# Fitting an antibody to an acidic patch on a peroxiredoxin

The surface this antibody covered ran across short helices, a strand and the loops between them, with exposed acidic side chains beside small hydrophobic patches. It belongs to a peroxiredoxin from the Terrabacteria group.

Target sequence: MTGKAVISLTTGLEDPERVTVAFLVAVGAAEEGRPTLMFLTKEAVRLVVPGTATGTACTGCPPLETLMKRYRAAGGTYLACPICVDAKGLDGTGFIDGAEVGGTVPMWRWIGDEGATTFSY

Starting antibody Fv: VH: DVQLVESGGGLVQPGGSRKLSCSASGFTLSYSRMHWVRQAPEKGLEWVAYINRNDGNIYYADTVKGRFTISRDDPKNTLFLQMTSLRSEDTAMYYCVRAAIKYDYILFDFWGQGTTLTVSS VL: DIVMTQATSSVPVTPGESVSISCRSSKSIKKGILGSKLYWFLQRPGQSPQLLIYRASNRYSGVPDRFSGSGSGTAFTLTISRLEAEDVGVYYCMQQEEYPLTFGAGTKLELK

Folding the sequences together gives this model.
């Protein structure tokens, strides 16, 4: 099995270009057959609220919603940090498919003993 | 130490109204996810209502929707359940329940002692 | 609504034995990467419910390791090894996959 990948994303749509780059990396990992997890903190937790990505495309970028659909189709998943979810007034109910509320402990359990290649945005 | 103390139960006639209270101490109630759960005499547990922190999302069980209203008074650190059009089926012990972050999960970690509502003619 | 079924309503038990309690859901409780949103509670006589197991298989703080949870999809099990007298009470499963949150009807453990 190809090794795992974790993409840590702290930025939301206040910087759509950074978000788009993070998803380009995540899609690349997932489509290459890597088990891939996006760990979302701060404003990034909003990205898994349905409709949030709709209409987002930075200049010269693919549409974010398209990247997110590719990511999920390739088996990509998300964890949204519960402290950040609470701070934003969200409860995780109705998050997009493949997204769950979970913090660093469940993330490290997912990584396990085999490790993961990690990227931070 | 965390405490949740429910009050306001008692005997009420069918079609009547009652407001239950849950006083919280040891934590800030508005920063927590709060639920009402009830237990009819010699029966199981039934989830009733939920209010997210900061008045985000509110959900109700179908059995109470339109008749019950969950709310809170942040200065008083108190959760409420306003009940109207009461039926005999609403006879139960009513528990105030906190869901908090533990081990980076959101867990039902504390239940109050309960207050008994009896709906009888 | 997801219906949670605990087919056994009561189990007479003797201290020292192992016992398993089943919980089935009418719809798959997705496992995801964190385990199924399936929780077990114990309500001892005269007390409020207390959390035992979260996400199908994780013990809550202070819960003895004789308690274990397992299962996925639509079938879940709570196992108590070397049962102690204080383990009597009613055990409830609950799903948090979707609203409304729903509990099983409970399985009572009582001394023979």

All structures and effects on binding described here were computed, not measured. Numbering is sequential along each chain, rather than by an antibody scheme. Antibody residues are marked heavy or light, and the rest belong to the target. Each design was built on, and compared with, the best design so far.

## The heavy chain at D86 and around P106

The first design changed R to E at heavy position 33, and it ranked worse than the start. In CDR-H1, the arginine had made a salt bridge with D86 and a hydrogen bond to the backbone of L90. The variant could not be placed reliably on the target, plausibly because an acid now faced another acid.

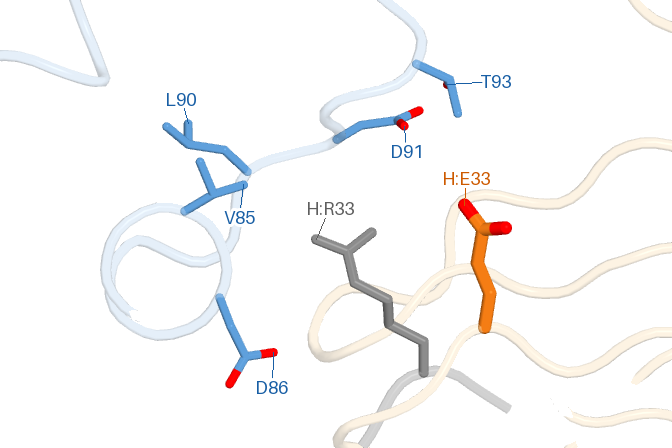
R to E at heavy position 33 near D86, L90 and D91, with the old side chain gray, the new one orange and target residues blue. The close-ups each come from a single predicted structure, whose polar contacts are dashed; the description keeps to bonds found in a majority of the models.

Next came N to G at heavy position 57, Y to N at heavy 103 and Y to E at heavy 105. Predicted binding was reduced. Heavy N57 in CDR-H2 had only grazed D91, while in CDR-H3 heavy Y103 had brushed V105 and P106, and heavy Y105 had rested against P106. Losing that ring-on-proline contact may have hurt, but no dependable structure emerged to show it.

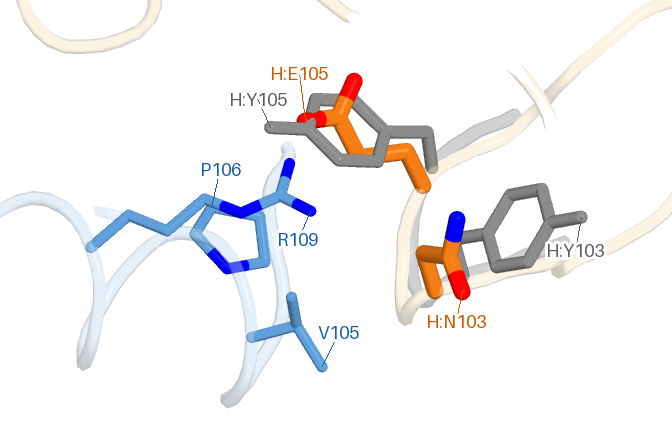
Y to E at heavy 105 and Y to N at heavy 103, beside V105, P106 and R109.

Combining Y to E at heavy position 105, I to Y at heavy 106 and I to L at light 29 also ranked lower. Heavy I106 had lain against P82 and V101, whereas light I29 in CDR-L1 had no lasting contact. The new binding geometry was uncertain. Glutamate at heavy 105 was a suspect shared with the previous design, though it was never tested alone.

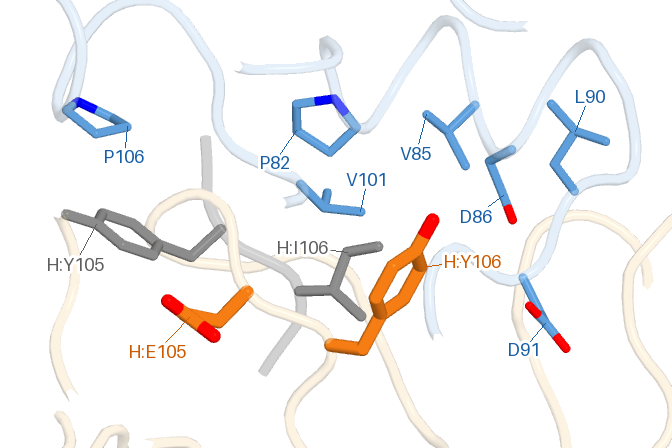
I to Y at heavy 106 and Y to E at heavy 105, with P82, D86, V101 and P106.

A lone substitution, D to L at heavy position 104, reduced predicted binding. This CDR-H3 aspartate had sat against G103 and hydrogen-bonded to T104 and the backbone of T104 and V105. Aspartate suits the exposed amides at the start of a helix. Leucine's side chain cannot accept such bonds, which may be why the variant found no convincing position. The starting antibody remained the best design so far.

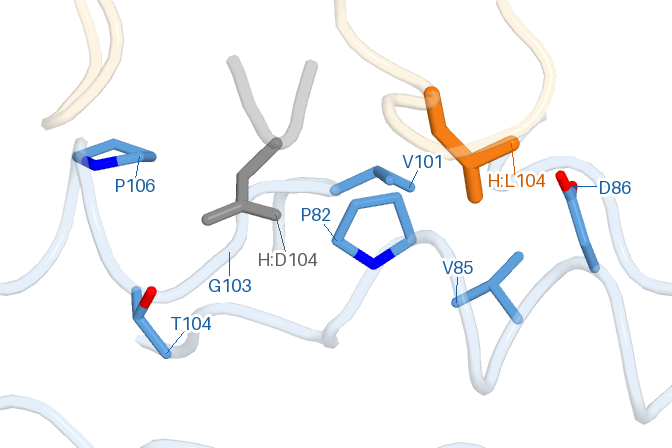
D to L at heavy 104, laid onto the earlier design's pose, near G103, T104 and P106.

The following design carried N to I at heavy position 52, Y to E at heavy 103 and I to Y at heavy 106, and it ranked better. Heavy E103 formed a salt bridge with R109, replacing the tyrosine's faint contacts. Heavy Y106 kept the packing against P82 and V101, reached D86, and hydrogen-bonded to D86 and the P82 backbone.

There were losses too. Heavy I52 gave up the asparagine's bonds to the G89 and L90 backbone, heavy Y50 stopped packing against D91, and the salt bridges from heavy R53 to D86 and light K30 to D97 disappeared. No substitution could be credited alone, and all three were carried forward.

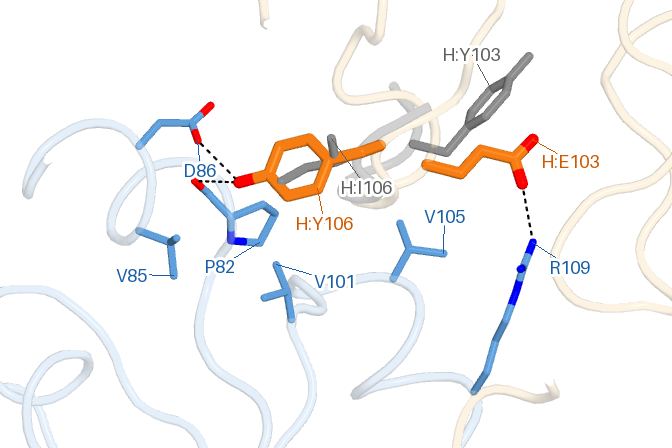
I to Y at heavy 106 and Y to E at heavy 103, with P82, D86, V101 and R109.

## CDR-L1 and CDR-H3 around E100 and P82

Changing L to F at light position 34 ranked lower than this new best. The leucine had touched L79, E100 and P106. Phenylalanine kept L79 and P106 but lost E100, and neighbouring light I33 came off L79. Although heavy R33 gained packing against D86, the larger ring seemed to disturb the fit of CDR-L1.

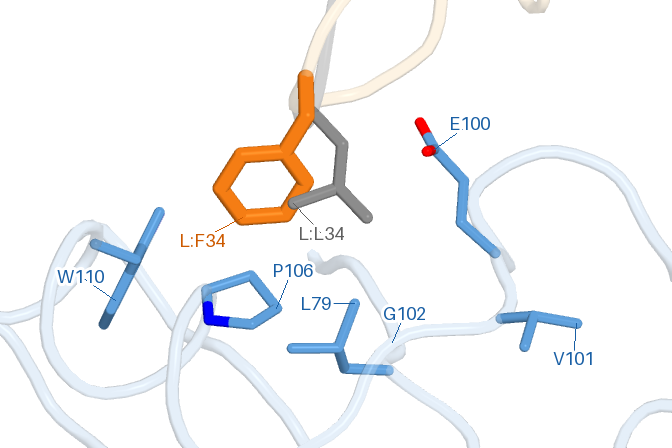
L to F at light 34, among L79, E100, P106 and W110.

With D to G at heavy position 55, E to G at heavy 103 and Y to F at heavy 106, the design ranked far worse. Heavy D55 had no stable contact, but the other substitutions removed the charge that paired with R109 and the hydroxyl suited to D86. The glycines may also have loosened their loops. Without a trustworthy complex, these remained inferences.

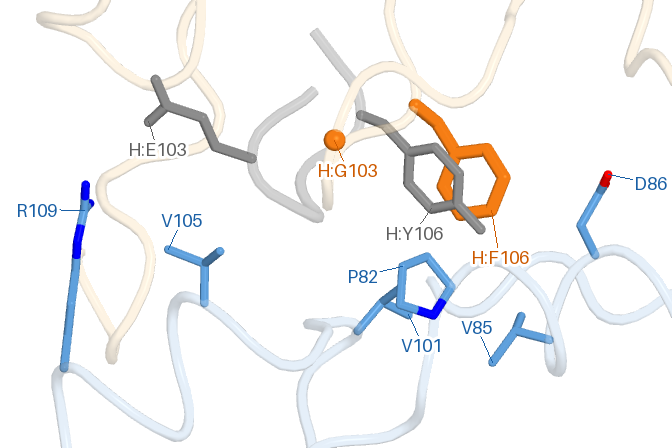
Y to F at heavy 106 and E to G at heavy 103, near P82, D86 and R109.

Substituting I to L at heavy position 101 reduced predicted binding. Isoleucine at this CDR-H3 site had covered P82 and I83, while leucine reached only P82. A new contact between light Y99 and D91 did not compensate, suggesting that where the side chain branched mattered on this small hydrophobic patch.

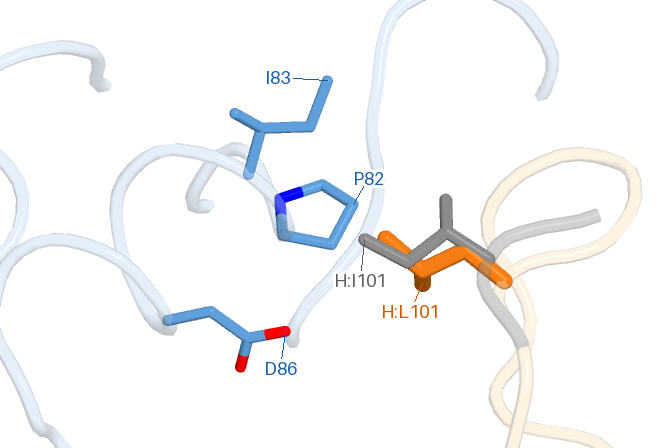
I to L at heavy 101, beside P82, I83 and D86.

Another design joined D to Y at heavy position 104 with I to E at light 33 and R to V at light 55. It ranked far lower and could not be docked with confidence. Heavy D104 had bonded to T104 and V105, light I33 had packed against T77 and L79 with a backbone hydrogen bond to E100, and light R55 in CDR-L2 had made a salt bridge with E100. Removing that positive charge while adding an acid nearby probably compounded the loss of the aspartate.

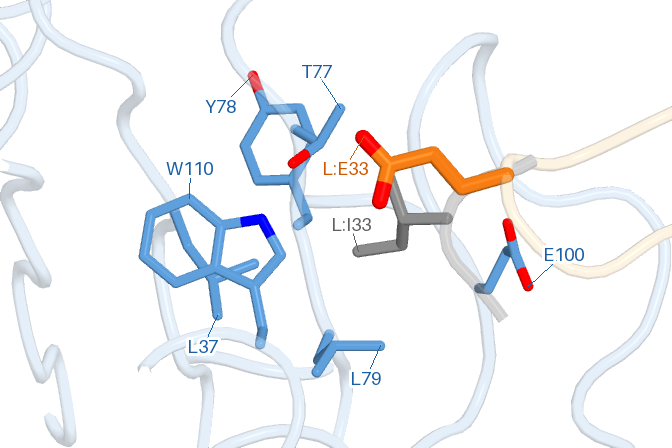
I to E at light 33, with T77, L79, E100 and W110.

After Y to N at heavy position 106, predicted binding was essentially unchanged. Asparagine held none of the tyrosine's contacts with P82, D86 and V101. Heavy R33 also lost its bonds to the L90 and D91 backbone, and heavy E103 its salt bridge, while light Y54 gained a hydrogen bond to R109. The contacts did not explain the tie. Tyrosine stayed in the best design so far.

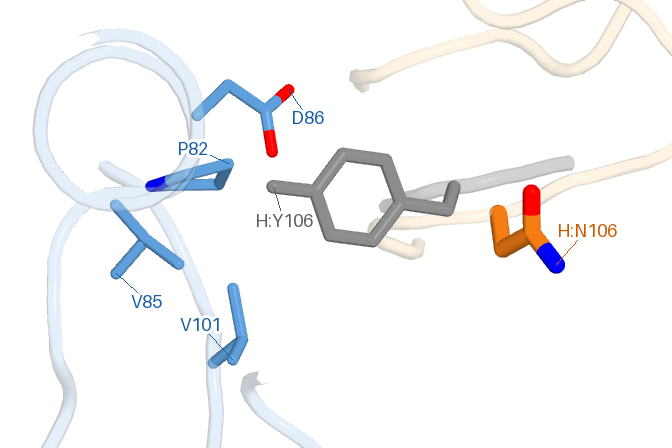
Y to N at heavy 106, near P82, V85, D86 and V101.

## The loop from G89 to T93

In CDR-H2, I to H at heavy position 52 ranked worse. Isoleucine had merely skimmed D86, L90 and D91, whereas histidine lay against G89, L90 and D91 and bonded to the L90 backbone. The extra contact did not account for the result, though burying a polar ring can carry a cost.

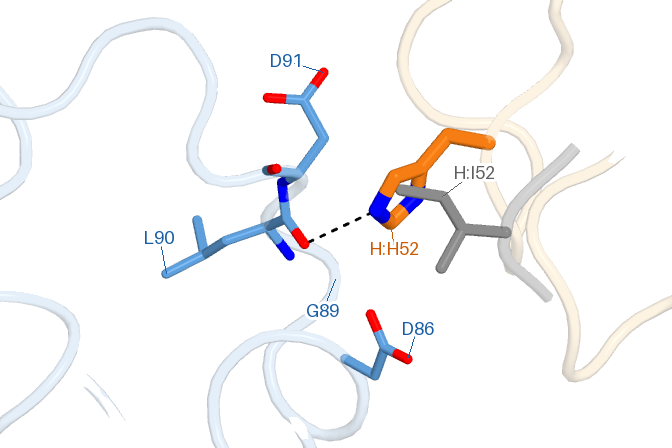
I to H at heavy 52, beside D86, G89, L90 and D91.

In CDR-L3, Y to H at light position 99 improved predicted binding. Histidine preserved the tyrosine's packing against T93 and added a hydrogen bond to D91. The smaller ring may have placed a donor at a more comfortable distance from that acid. This substitution was kept.

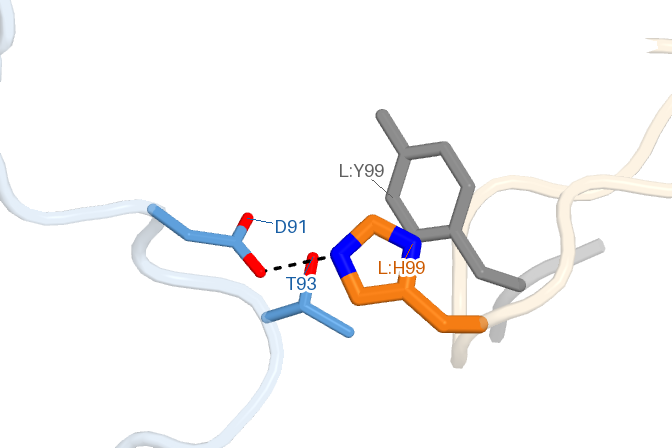
Y to H at light 99, with D91 and T93.

## Both chains across D86, D91 and E100

Together, R to K at heavy position 53, Y to Q at heavy 105 and H to Y at light 99 ranked lower. Heavy R53 had leaned on D86 and A87, but lysine scarcely reached D86. Heavy Q105 left P106 for glancing contacts with P82 and V101, and light Y99 lacked the bond to D91. Undoing the previous gain likely contributed.

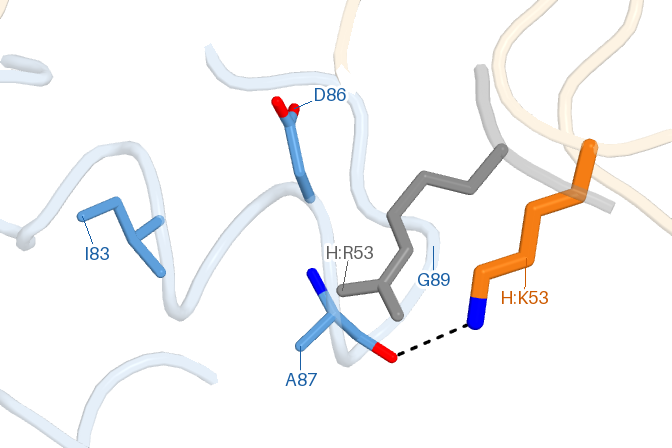
R to K at heavy 53, near I83, D86 and A87.

A design with Y to F at heavy position 50, D to Y at heavy 104 and Y to F at heavy 106 had reduced predicted binding. Packing largely survived, but hydrogen bonds vanished: from heavy 50 to D91, heavy 104 to T104 and V105, and heavy 106 to P82 and D86. Heavy E103 also lost R109, while heavy I52 gained packing against L90. Apparently, packing could not replace these polar contacts as a group.

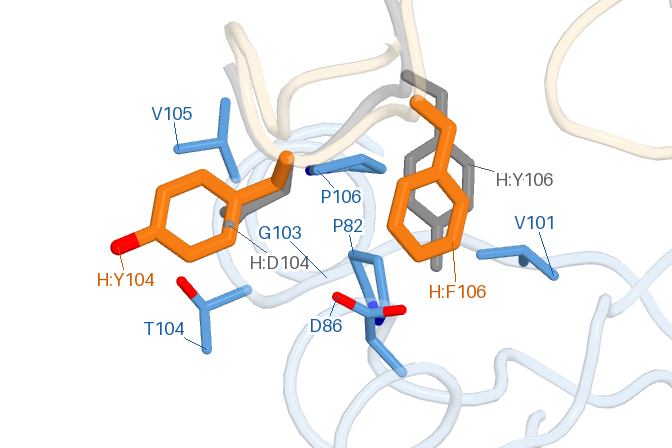
D to Y at heavy 104 and Y to F at heavy 106, with P82, D86, T104 and V105.

The combination of Y to Q at heavy position 105, G to Y at light 32 and L to F at light 101 ranked higher. Light Y32 packed against E100, which glycine had hardly reached, and light F101 brushed T93 where leucine had no regular contact. Heavy Q105 traded P106 for a faint touch on V101, and heavy D104 lost a hydrogen bond to T104 while keeping those to the backbone. The added tyrosine was a plausible contributor but was not isolated. All three substitutions were retained.

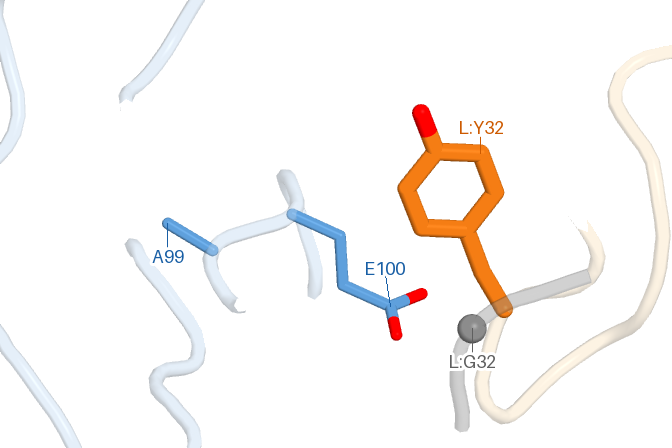
G to Y at light 32, beside A99 and E100.

Then N to I at heavy position 54, N to E at heavy 57 and H to Y at light 99 gave a design that ranked worse. The CDR-H2 asparagines had bonded to the backbone of A87 and G89 respectively, and their replacements only grazed the loop, with heavy E57 near acidic D91. This time light Y99 matched the histidine's contacts, including the bond to D91, so the visible losses pointed toward the heavy chain.

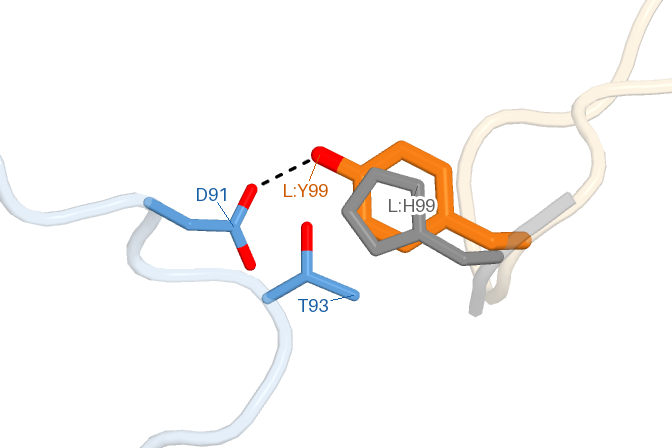
H to Y at light 99, with D91 and T93.

## The whole interface

The best design overall carried heavy I52, E103, Q105 and Y106 with light Y32, H99 and F101. It ranked far better than the start, and its interface was predicted with moderate confidence.

Final sequence: VH: DVQLVESGGGLVQPGGSRKLSCSASGFTLSYSRMHWVRQAPEKGLEWVAYIIRNDGNIYYADTVKGRFTISRDDPKNTLFLQMTSLRSEDTAMYYCVRAAIKEDQYLFDFWGQGTTLTVSS VL: DIVMTQATSSVPVTPGESVSISCRSSKSIKKYILGSKLYWFLQRPGQSPQLLIYRASNRYSGVPDRFSGSGSGTAFTLTISRLEAEDVGVYYCMQQEEHPFTFGAGTKLELK

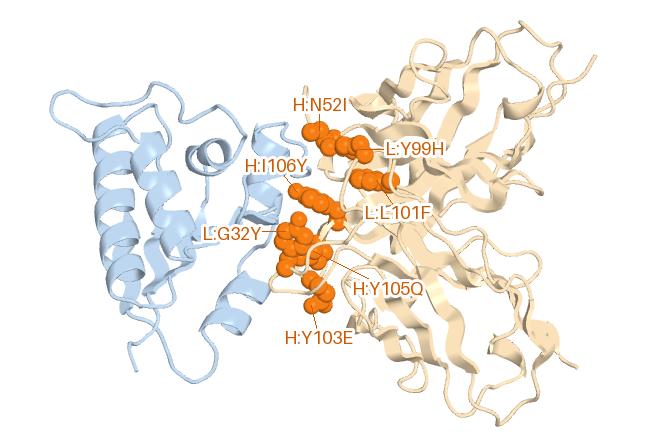
The final complex, with the target pale blue, the antibody pale orange and side chains that differ from the start as orange spheres.

The predictions favored positive charges and hydrogen-bond donors facing the target's acids: heavy R33 at D86 and D91, heavy Y50 and light H99 at D91, and light R55 at E100. Exposed backbone suited short polar side chains, namely heavy D104, N54 and N57. The hydrophobic patches suited branched aliphatic ones, with heavy I101 on P82 and I83, and light I33 and L34 around L79 and P106.

Single substitutions gave the clearest support for heavy R33, I101 and D104 and light L34 and H99. Light Y32 and heavy E103 arrived only in combinations, and the latter's salt bridge was absent from the final model. Heavy Y106 made extensive contacts, yet asparagine served about as well.

The predictions argued against placing acids opposite acids, stripping out several hydrogen-bonding groups at once, and putting phenylalanine at light 34 or histidine at heavy 52, even though that histidine touched more of the target.